Biochemist: The target is the TFIIS N-terminal domain-containing protein from Myzomyia, possibly one domain of it.
Target sequence: MATYDPMMTDFDVIREIKKRKRPWWKGHHSPMICEHLAKSLLVRMEQAAHEDEQLREKGKMVIKKLLLLKEFVEALHKTYLHRELLENGLLRVIGLWIKPAGNCILAFSVIRKRLLGSLLAVAGIEVKHLKQCELPKILMKLRVHKNETRHNRRLANELVNRWVRMVYNIPTRVKREQPRQSDL
Starting minibinder, 66 residues: MSTKQILKFLKEVAKELKKSGKMTTAALKKALRAVYKAFGGEDYSPKMDKVIDKVLDVVFDDDDDD

In silico complex, binder last:
């Protein structure tokens, strides 16, 4: 057996992907590589949220999430990572990034805007993911928060409405042939 | 990523950082340099300072209503 270490670094994983002389967007990444990428990303994003909370409590400039926001959004556009991100706590971490701090202080509007917009494009969200985090409750608060922007309220409303239909098993009209009114 | 997209993002960030507290121009510039490096993914450049100076001009012009 090779002496290869299964606990690869992010750099090692990227190097393995590039070695495959095919377009990465057309290749199939192994579940191990995708899981490593997802876990590594989410650990760093969670750390940033905790560091920002400590900075806020000390009255210092809250900037750690801002520094990582672009990387987070770019990862959310990688459809091959969606499953592993969701299975490893994506929605919980997004909740940490956007939840109101302390006495209802909102995170930066640009952070909420970018993450909610990207979240609308994440495929494969299931009821189990929604039940294992507080993100739905956080969005319920944001959509009625007096300091929330009109644009971000619309994004939160869209997500909540989509997830309510999913949780309560409300079918879409696409699969139904029976009208609610009499047919005539 | 285009310079125009970076500039637009930095303007949004600068407005929110300025609203979050009273900051010196030096502190705001330092924060914007850090955000620019994270967005651009590379080391300092004279282009970064030009972009940041433009952002500061816009943000402080918007606040000259007083």
């Amino acid at each position: 057996m090779a002496t290869y270490d299964p606990m690869m670094t992010d750099f090692d994983v990227i190097r393995e992907i590039k070695k495959r002389k095919r377009p990465w967007w057309k290749g199939h990444h192994s579940p191990m590589i995708c899981e490593h990428l997802a876990k590594s990303l989410l650990v760093r994003m969670e750390q940033a949220a905790h560091e920002d909370e400590q900075l806020r409590e000390k009255g210092k400039m809250v900037i750690k999430k801002l520094l990582l926001l672009k990387e987070f959004v770019e990862a959310l556009h990688k459809t091959y990572l969606h499953r592993e991100l969701l299975e490893n706590g994506l929605l919980r971490v997004i909740g940490l990034w956007i939840k109101p701090a302390g006495n209802c202080i909102l995170a930066f509007s640009v952070i909420r805007k970018r993450l909610l917009g990207s979240l609308l494009a994440v495929a494969g969200i299931e009821v189990k993911h929604l039940k294992q985090c507080e993100l739905p409750k956080i969005l319920m608060k944001l959509r009625v928060h007096k300091n929330e922007t009109r644009h971000n309220r619309r994004l939160a409303n869209e997500l909540v409405n989509r997830w309510v239909r999913m949780v309560y098993n409300i079918p879409t009209r696409v699969k139904r042939e029976q009208p609610r009114q009499s047919d005539l | 990523m285009s310079t125009k997209q970076i500039l637009k993002f930095l303007k949004e960030v600068a407005k929110e950082l300025k609203k979050s507290g009273k900051m010196t121009t030096a502190a705001l510039k330092k924060a914007l340099r850090a955000v620019y490096k994270a967005f651009g993914g590379e080391d300092y450049s004279p282009k970064m300072d030009k972009v940041i100076d433009k952002v500061l001009d816009v943000v402080f012009d918007d606040d000259d209503d007083d």
Where does the binder sit, and what do the comparisons rest on?

Structural biologist: Two binder helices lie against a patch made from target helices and loops. Its greasy part includes Met61, Ile63, Leu66, Leu67, Phe108 and Val110; Ser109 offers polar contacts, and Lys64, Lys70 and Arg114 bring positive charge. Helix 1 of the binder supplies Phe9, Val13, Glu16 and Leu17, and helix 2 supplies Ala31, Val35, Ala38 and Phe39. Structures and outcomes alike are computed, not measured: each effect on binding is inferred from how a structure prediction model rates the interface. Real binding is unknown.

Biochemist: The starting design is the first reference. The first variant has three swaps in helix 2: Ala27→Trp, Ala38→Phe and Phe39→Trp. Ala27 only grazes the target's Met61, Ala38 rests on Leu67, and Phe39 lies against Lys70. What happens?

Structural biologist: Predicted affinity is lower, so the starting design remains the best design so far. The model no longer places the binder reliably, leaving no new contacts to read. Added bulk at three positions may crowd the helix, but the swaps can't be judged separately.

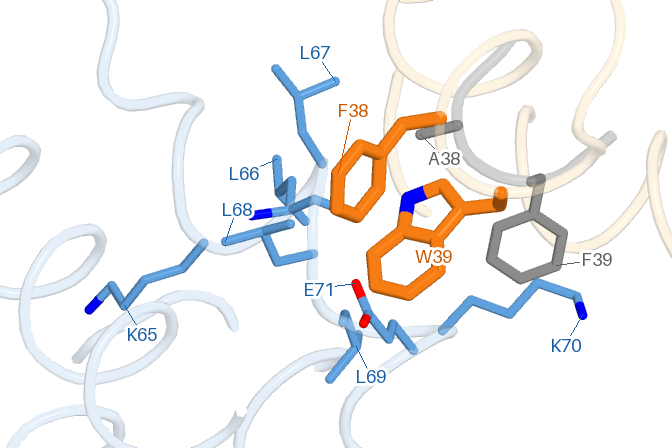
Phe39→Trp and Ala38→Phe laid onto the earlier design's pose, with old side chains gray, new ones orange and target residues, including Leu67 and Lys70, blue. In every panel, a dashed line is a polar contact in that particular model; only those that persist from model to model count as bonds in the text.

Biochemist: Next, Leu17→Tyr in helix 1 comes with Val35→Ile in helix 2. Leu17 packs against Met61, Leu66 and Phe108 of the target; Val35 touches Ile63.

Structural biologist: This pair is predicted to stabilize the complex by a large margin, and both swaps are carried forward. Tyr17 keeps all three of Leu17's contacts, and its side chain adds a hydrogen bond to the backbone of Val62. Ile35 holds Ile63 and also reaches Leu66. A likely reason is extra greasy contact plus one polar bond, though the two contributions aren't separated.

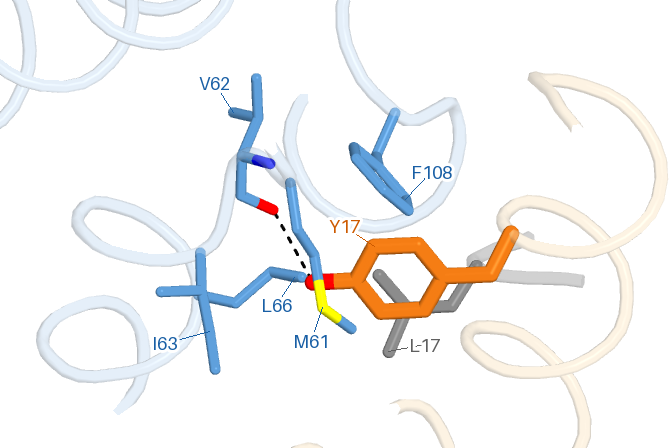
Leu17→Tyr beside the target's Met61, Val62, Ile63, Leu66 and Phe108.

Biochemist: On that new best, the following variant has Glu16→Trp and Ala38→Tyr. Glu16, in helix 1, packs against Phe108 and hydrogen-bonds to Ser109, including its backbone. Ala38 still covers Leu67.

Structural biologist: Predicted affinity drops sharply, and the best design so far is unchanged. No trustworthy placement emerges. Trp lacks Glu's negative charge and is much larger, so it may give up the polar contacts at Ser109; Tyr38 could contribute to the loss too.

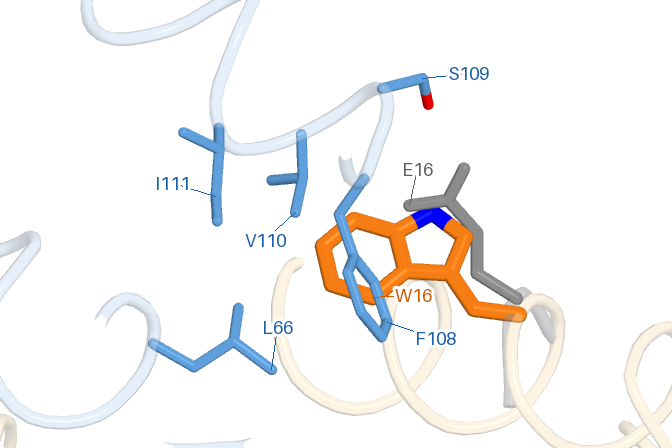
Glu16→Trp laid onto the earlier design's pose, near the target's Phe108, Ser109 and Val110.

Biochemist: Three swaps in helix 1 now: Glu12→Arg, Val13→Phe and Tyr17→Arg. Glu12 lightly touches Val110 and Lys113, Val13 sits on Leu66, and Tyr17 has the contacts just described.

Structural biologist: The trio is expected to hurt binding badly, so none of it is kept. The model can't settle the interface. Arg17 would put a positive charge where Tyr17 meets mostly greasy residues, and Arg12 would put another near Lys113. Either could matter, as could the larger Phe13.

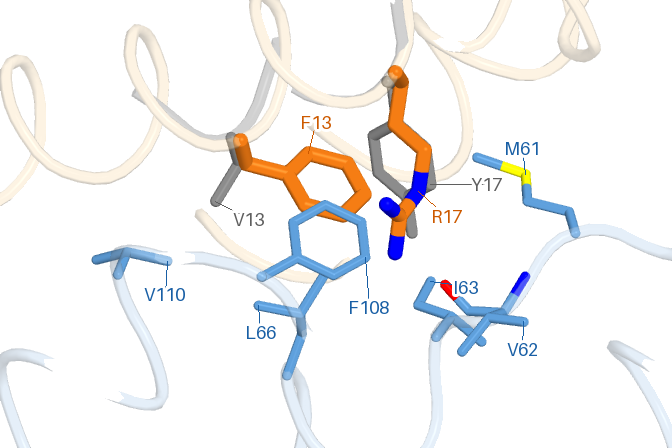
Tyr17→Arg and Val13→Phe laid onto the earlier design's pose, near the target's Met61, Val62, Leu66 and Phe108.

Biochemist: What about Phe9→Trp with Ala31→Asp? Phe9, in helix 1, packs against Leu69 and Val110, while Ala31, in helix 2, lies on Met61.

Structural biologist: The computed result is a large loss of affinity, and the best design so far stands. Its binding pose is unresolved. Asp31 would set a negative charge against greasy Met61, which is a plausible problem, but the larger ring at position 9 may share the blame.

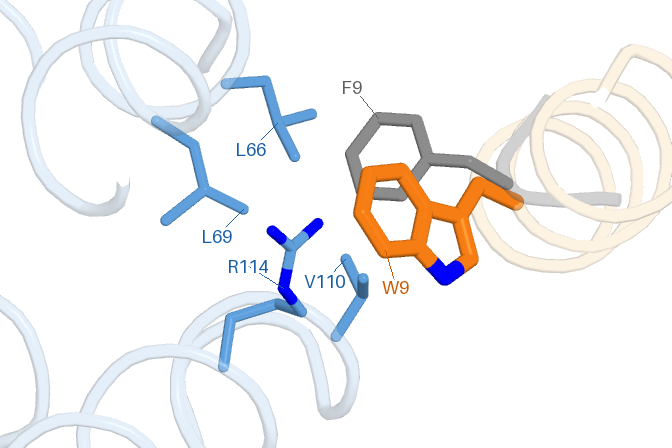
Phe9→Trp near the target's Leu66, Leu69, Val110 and Arg114.

Biochemist: Then two Phe residues enter helix 2 through Leu28→Phe and Ala38→Phe. Leu28 makes slight contact with Met61, and Ala38 packs on Leu67.

Structural biologist: Predicted affinity is much lower, and neither swap is retained. Again the model offers no dependable arrangement. Phe38 is far bulkier than Ala and may not fit over Leu67, although Phe28 changes at the same time.

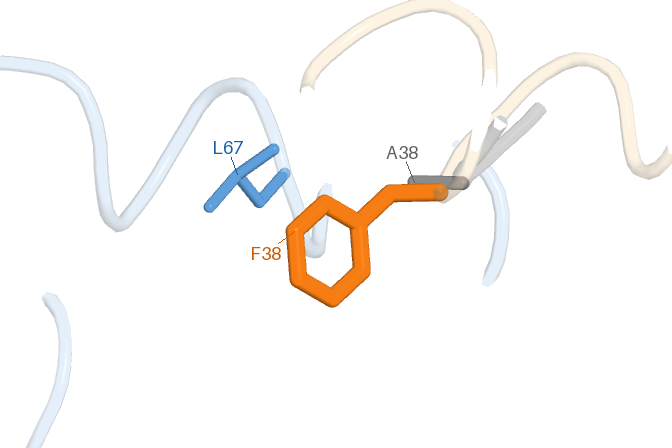
Ala38→Phe laid onto the earlier design's pose, near the target's Leu67.

Biochemist: The next variant adjusts greasy side chains only: Val13→Ala, Leu28→Val and Ala31→Val. In the best design so far, Val13 covers Leu66, Leu28 grazes Met61, and Ala31 packs there more fully.

Structural biologist: These swaps are predicted to destabilize the complex strongly, so the reference stays put. The docked position is uncertain. Ala13 offers less surface to Leu66, which may weaken that contact, but nothing isolates it from the two helix 2 changes.

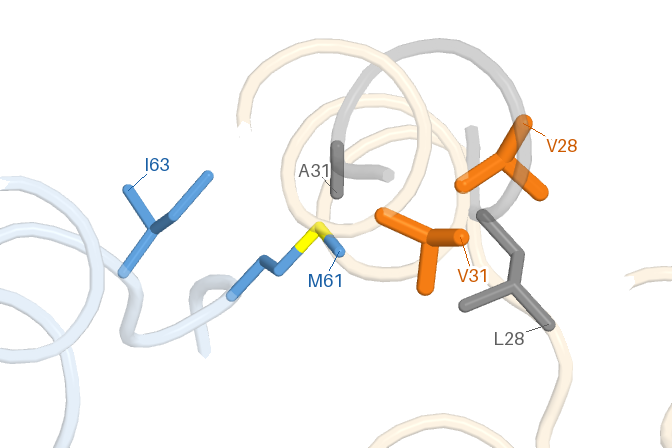
Leu28→Val and Ala31→Val laid onto the earlier design's pose, near the target's Met61 and Ile63.

Biochemist: Now Met1→Phe joins Glu12→Phe and Glu16→Ile. Met1, in the leading loop, rests on Lys70; Glu12 lightly touches Val110 and Lys113; Glu16 packs on Phe108 and bonds to Ser109.

Structural biologist: Predicted affinity decreases by a wide margin, and the earlier residues stay. There is no reliable pose to interpret. Ile16 can't form side-chain hydrogen bonds to Ser109, a reasonable partial explanation, with the effects of Phe1 and Phe12 unknown.

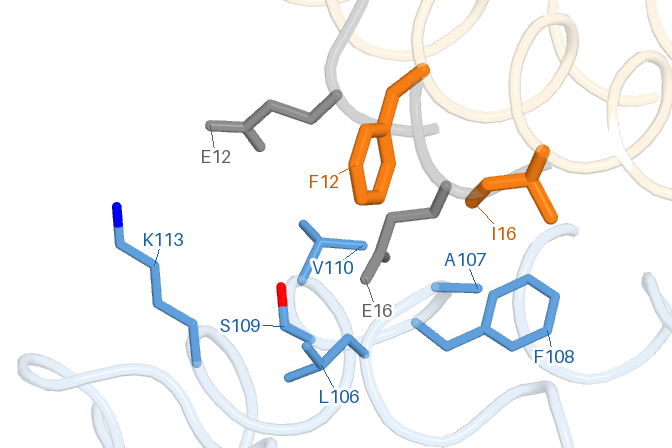
Glu16→Ile and Glu12→Phe near the target's Phe108, Ser109, Val110 and Lys113.

Biochemist: Another triple: Val13→Tyr, Tyr17→Met and Phe39→Glu. Val13 and Tyr17 meet at the target's Leu66, with Tyr17 also bonding to the Val62 backbone. Phe39 packs on Lys70 and makes a hydrogen bond to it through its own backbone.

Structural biologist: The combination is expected to hurt substantially and isn't carried forward. The model finds no steady interface. Met17 lacks the hydroxyl that bonds to Val62, so that contact would be lost. Glu39 is opposite in charge to Lys70, but its own effect can't be read from this mixture.

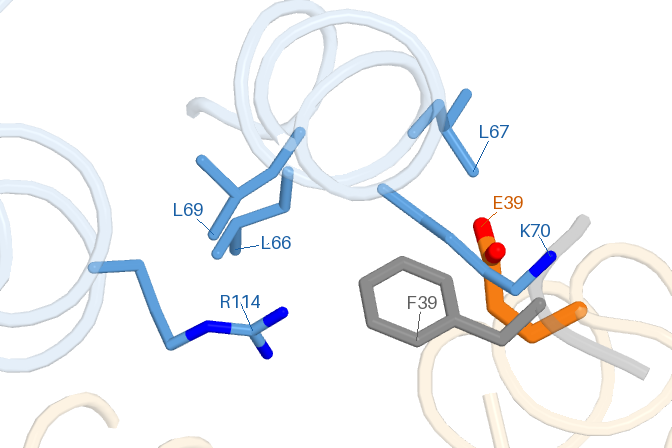
Phe39→Glu laid onto the earlier design's pose, near the target's Leu67, Lys70 and Arg114.

Biochemist: Tyr17→Trp, Ala38→Gly and Phe39→Arg come next. The old residues meet Met61, Leu66 and Phe108 at position 17, Leu67 at position 38, and Lys70 at position 39.

Structural biologist: Predicted affinity is again far lower, leaving the best design so far in place. The binder's placement is unclear. Arg39 would bring like charge toward Lys70, a possible source of repulsion, while the other two swaps also alter direct contacts.

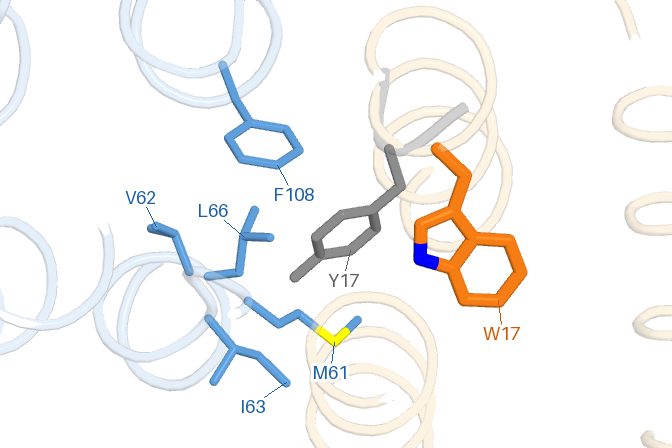
Tyr17→Trp laid onto the earlier design's pose, near the target's Met61, Val62, Leu66 and Phe108.

Biochemist: Consider Val13→Ala, Glu16→Tyr and Ala31→Tyr together. Val13 packs on Leu66, Glu16 on Phe108 and Ser109 with its hydrogen bonds, and Ala31 on Met61.

Structural biologist: The verdict is a large predicted loss, so the reference doesn't move. Here the contacts can be followed. Tyr31 packs on Met61 and Ile63, and its side chain bonds to the Val62 backbone. Yet Ala13 now meets Phe108, Tyr16 moves to Ile105, and the whole pose shifts. Tyr17 loses Leu66, and Phe9 leaves Leu69 for Leu66 and Phe108. Glu12 gains a bond to Ser109. The new bonds apparently don't make up for the disturbed packing, though no single swap can be blamed.

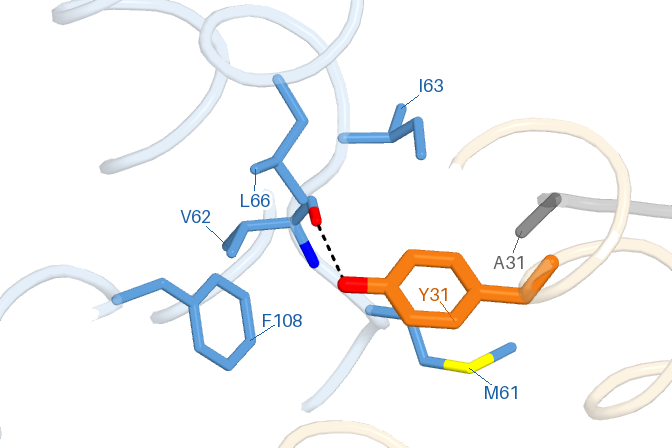
Ala31→Tyr near the target's Met61, Val62, Ile63, Leu66 and Phe108.

Biochemist: Glu12→Gln, Glu16→Ala and Tyr17→Trp all fall in helix 1. Glu12 has its light touch on Val110 and Lys113, Glu16 its bonds to Ser109, and Tyr17 its bond to the Val62 backbone.

Structural biologist: This trio is predicted to destabilize the complex severely, and it is set aside. No firm contacts survive in the model. Ala16 is too short and nonpolar to replace Glu's hydrogen bonds, which probably matters, but Trp17 and Gln12 cloud the picture.

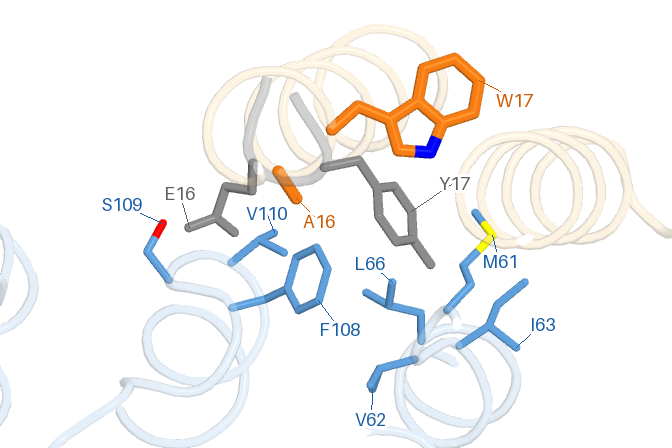
Tyr17→Trp and Glu16→Ala laid onto the earlier design's pose, near the target's Met61, Val62, Phe108 and Ser109.

Biochemist: Glu16→Leu is paired with Ala34→Val. Glu16 has the same Phe108 and Ser109 contacts, and Ala34, in helix 2, just brushes Leu67.

Structural biologist: Predicted affinity falls steeply, and both original residues remain. The interface can't be placed with confidence. Leu16 could suit greasy Phe108 but has no polar group for Ser109. That fits the loss without proving it, since position 34 changes too.

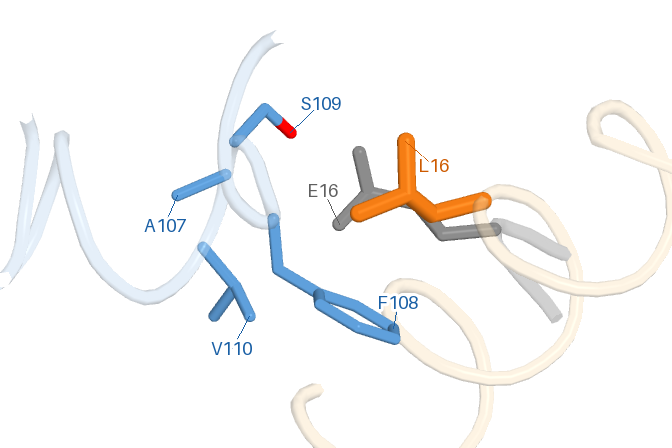
Glu16→Leu laid onto the earlier design's pose, near the target's Phe108, Ser109 and Val110.

Biochemist: Phe9→Met and Ala27→Glu follow. Phe9 packs on Leu69 and Val110; Ala27 has slight contact with Met61.

Structural biologist: The pair is expected to weaken binding greatly, so Phe9 and Ala27 stay. Met9 keeps Val110 but not Leu69, and Glu27 has no lasting target contact. Elsewhere, Val13 trades Leu66 for Phe108, and Phe39 gains Leu69. Glu12 bonds to Ser109 while Glu16 loses its bond to that residue's backbone, and Met1 leaves Lys70. Losing the aromatic ring at position 9 may loosen the packing, but Glu27 could contribute.

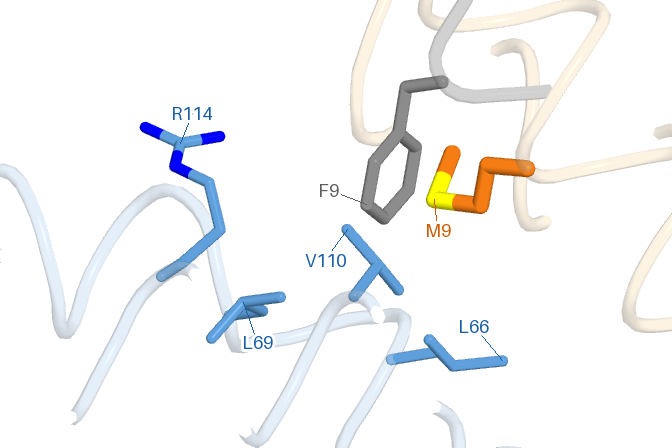
Phe9→Met near the target's Leu66, Leu69, Val110 and Arg114.

Biochemist: Next are Phe9→Ile, Tyr17→Arg and Ala38→Glu. The old side chains cover Leu69 and Val110, then Met61, Leu66 and Phe108, then Leu67.

Structural biologist: Predicted affinity is far below the reference, which is kept. The model commits to no clear pose. Arg17 and Glu38 both place charge against largely greasy surroundings, a likely difficulty, though Ile9 also removes an aromatic ring.

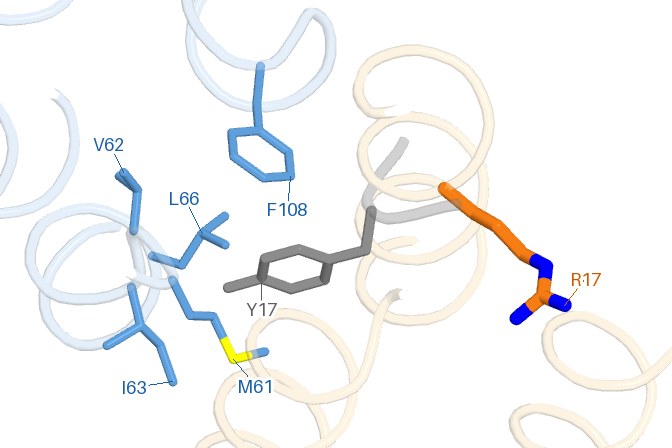
Tyr17→Arg laid onto the earlier design's pose, near the target's Met61, Val62, Leu66 and Phe108.

Biochemist: Now Ala34→Arg, Phe39→Glu and Gly40→Ala, all in helix 2. Ala34 barely meets Leu67, Phe39 packs on Lys70 and bonds to it through the binder's backbone, and Gly40 has no steady target contact.

Structural biologist: Predicted affinity is higher, a plain improvement, so all three swaps join the best design so far. Glu39 keeps the backbone hydrogen bond to Lys70 and forms a salt bridge with Arg114. Arg34 packs on Ile63 and Leu67 despite like charge close to Lys64, and Ala40 slightly touches Lys70. Phe9 gains Arg114 and Val13 gains Phe108, while Met1 loses Lys70. Opposite charge at position 39 is a sensible contributor, but its share is unknown.

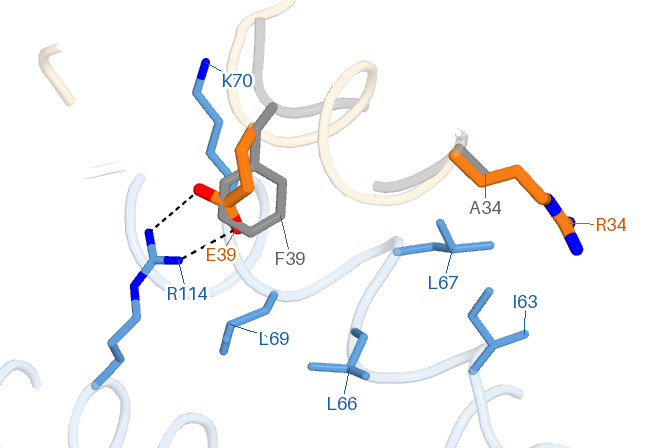
Phe39→Glu and Ala34→Arg near the target's Ile63, Leu67, Lys70 and Arg114.

Biochemist: From this updated design, take Val13→Phe, Tyr17→Phe and Arg34→His. Val13 now covers Leu66 and Phe108, Tyr17 keeps its packing and its bond to Val62, and Arg34 lies on Ile63 and Leu67.

Structural biologist: These swaps are predicted to cost a great deal of affinity, so the updated design is retained. Its interface becomes unreadable. Phe17 keeps an aromatic ring but lacks Tyr's hydroxyl, so the Val62 bond can't form. That may contribute, alongside the larger Phe13 and the altered position 34.

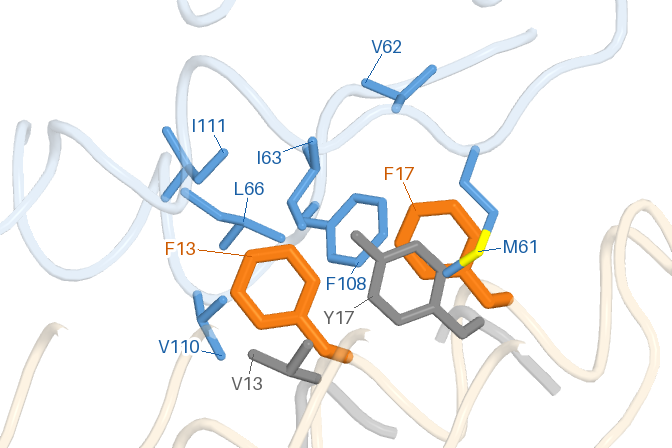
Tyr17→Phe and Val13→Phe laid onto the earlier design's pose, near the target's Met61, Val62, Leu66 and Phe108.

Biochemist: Last, Lys8→Asp and Gly21→Trp in helix 1 join Met23→Pro in the following loop. Lys8 sits near like-charged Lys113, Gly21 has no steady target contact, and Met23 packs on Met61.

Structural biologist: The trio is expected to help, again by a plain margin, and is carried forward. Trp21 packs on Arg56, Lys60, Met61, Val62 and Phe108, and its side chain hydrogen-bonds to the Lys60 backbone. Pro23 still touches Met61; Asp8 has no steady contact, but the like charge near Lys113 is gone. The broad new aromatic contact is a likely contributor, though it isn't tested alone.

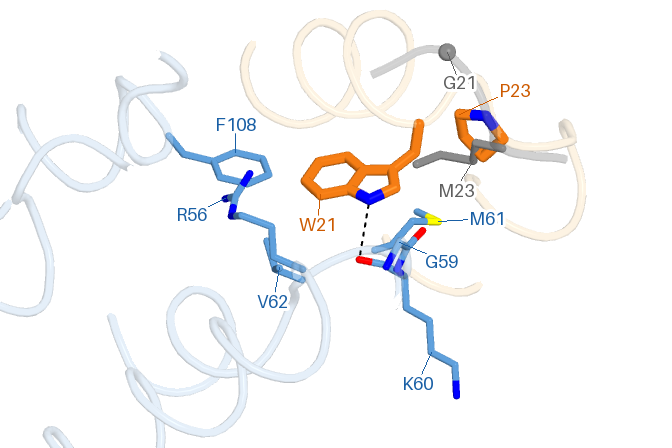
Gly21→Trp and Met23→Pro near the target's Arg56, Gly59, Lys60, Met61, Val62 and Phe108.

Biochemist: So which design finishes as the overall best?

Structural biologist: This last variant does, with predicted affinity far higher than the starting design's and a confidently modelled interface.
Final design: MSTKQILDFLKEVAKEYKKSWKPTTAALKKALRRIYKAEAGEDYSPKMDKVIDKVLDVVFDDDDDD

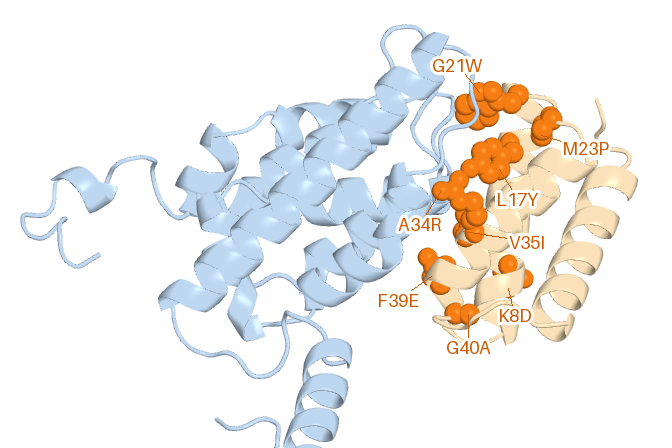
The whole final complex, with the target pale blue, the binder pale orange and side chains that differ from the start shown as orange spheres.

Biochemist: What does this target want from a binder?

Structural biologist: The predictions favor a greasy helix 1 face with a few well-placed polar groups. Position 17 favors Tyr, which packs on Met61, Leu66 and Phe108 while bonding to the Val62 backbone; variants with Arg, Met, Trp or Phe there all fall well short. Position 16 favors Glu for Ser109, position 9 Phe for Leu69 and Val110, and position 13 mid-sized Val for Leu66 and Phe108. Trp21 extends the contact toward Arg56 and Lys60.

In helix 2, Ile35 suits Ile63 and Leu66, and small Ala38 suits Leu67. Glu39 suits the positive charge of Lys70 and Arg114, but it appears in both a losing and a winning combination, so its company matters. Arg34 is acceptable over Ile63 and Leu67 even with Lys64 nearby.

The predictions advise against replacing Glu16 with a greasy residue, putting charge at positions 17 or 38, or adding bulk at position 38. These lessons stay tentative, because every variant combines swaps and none isolates a single residue's effect.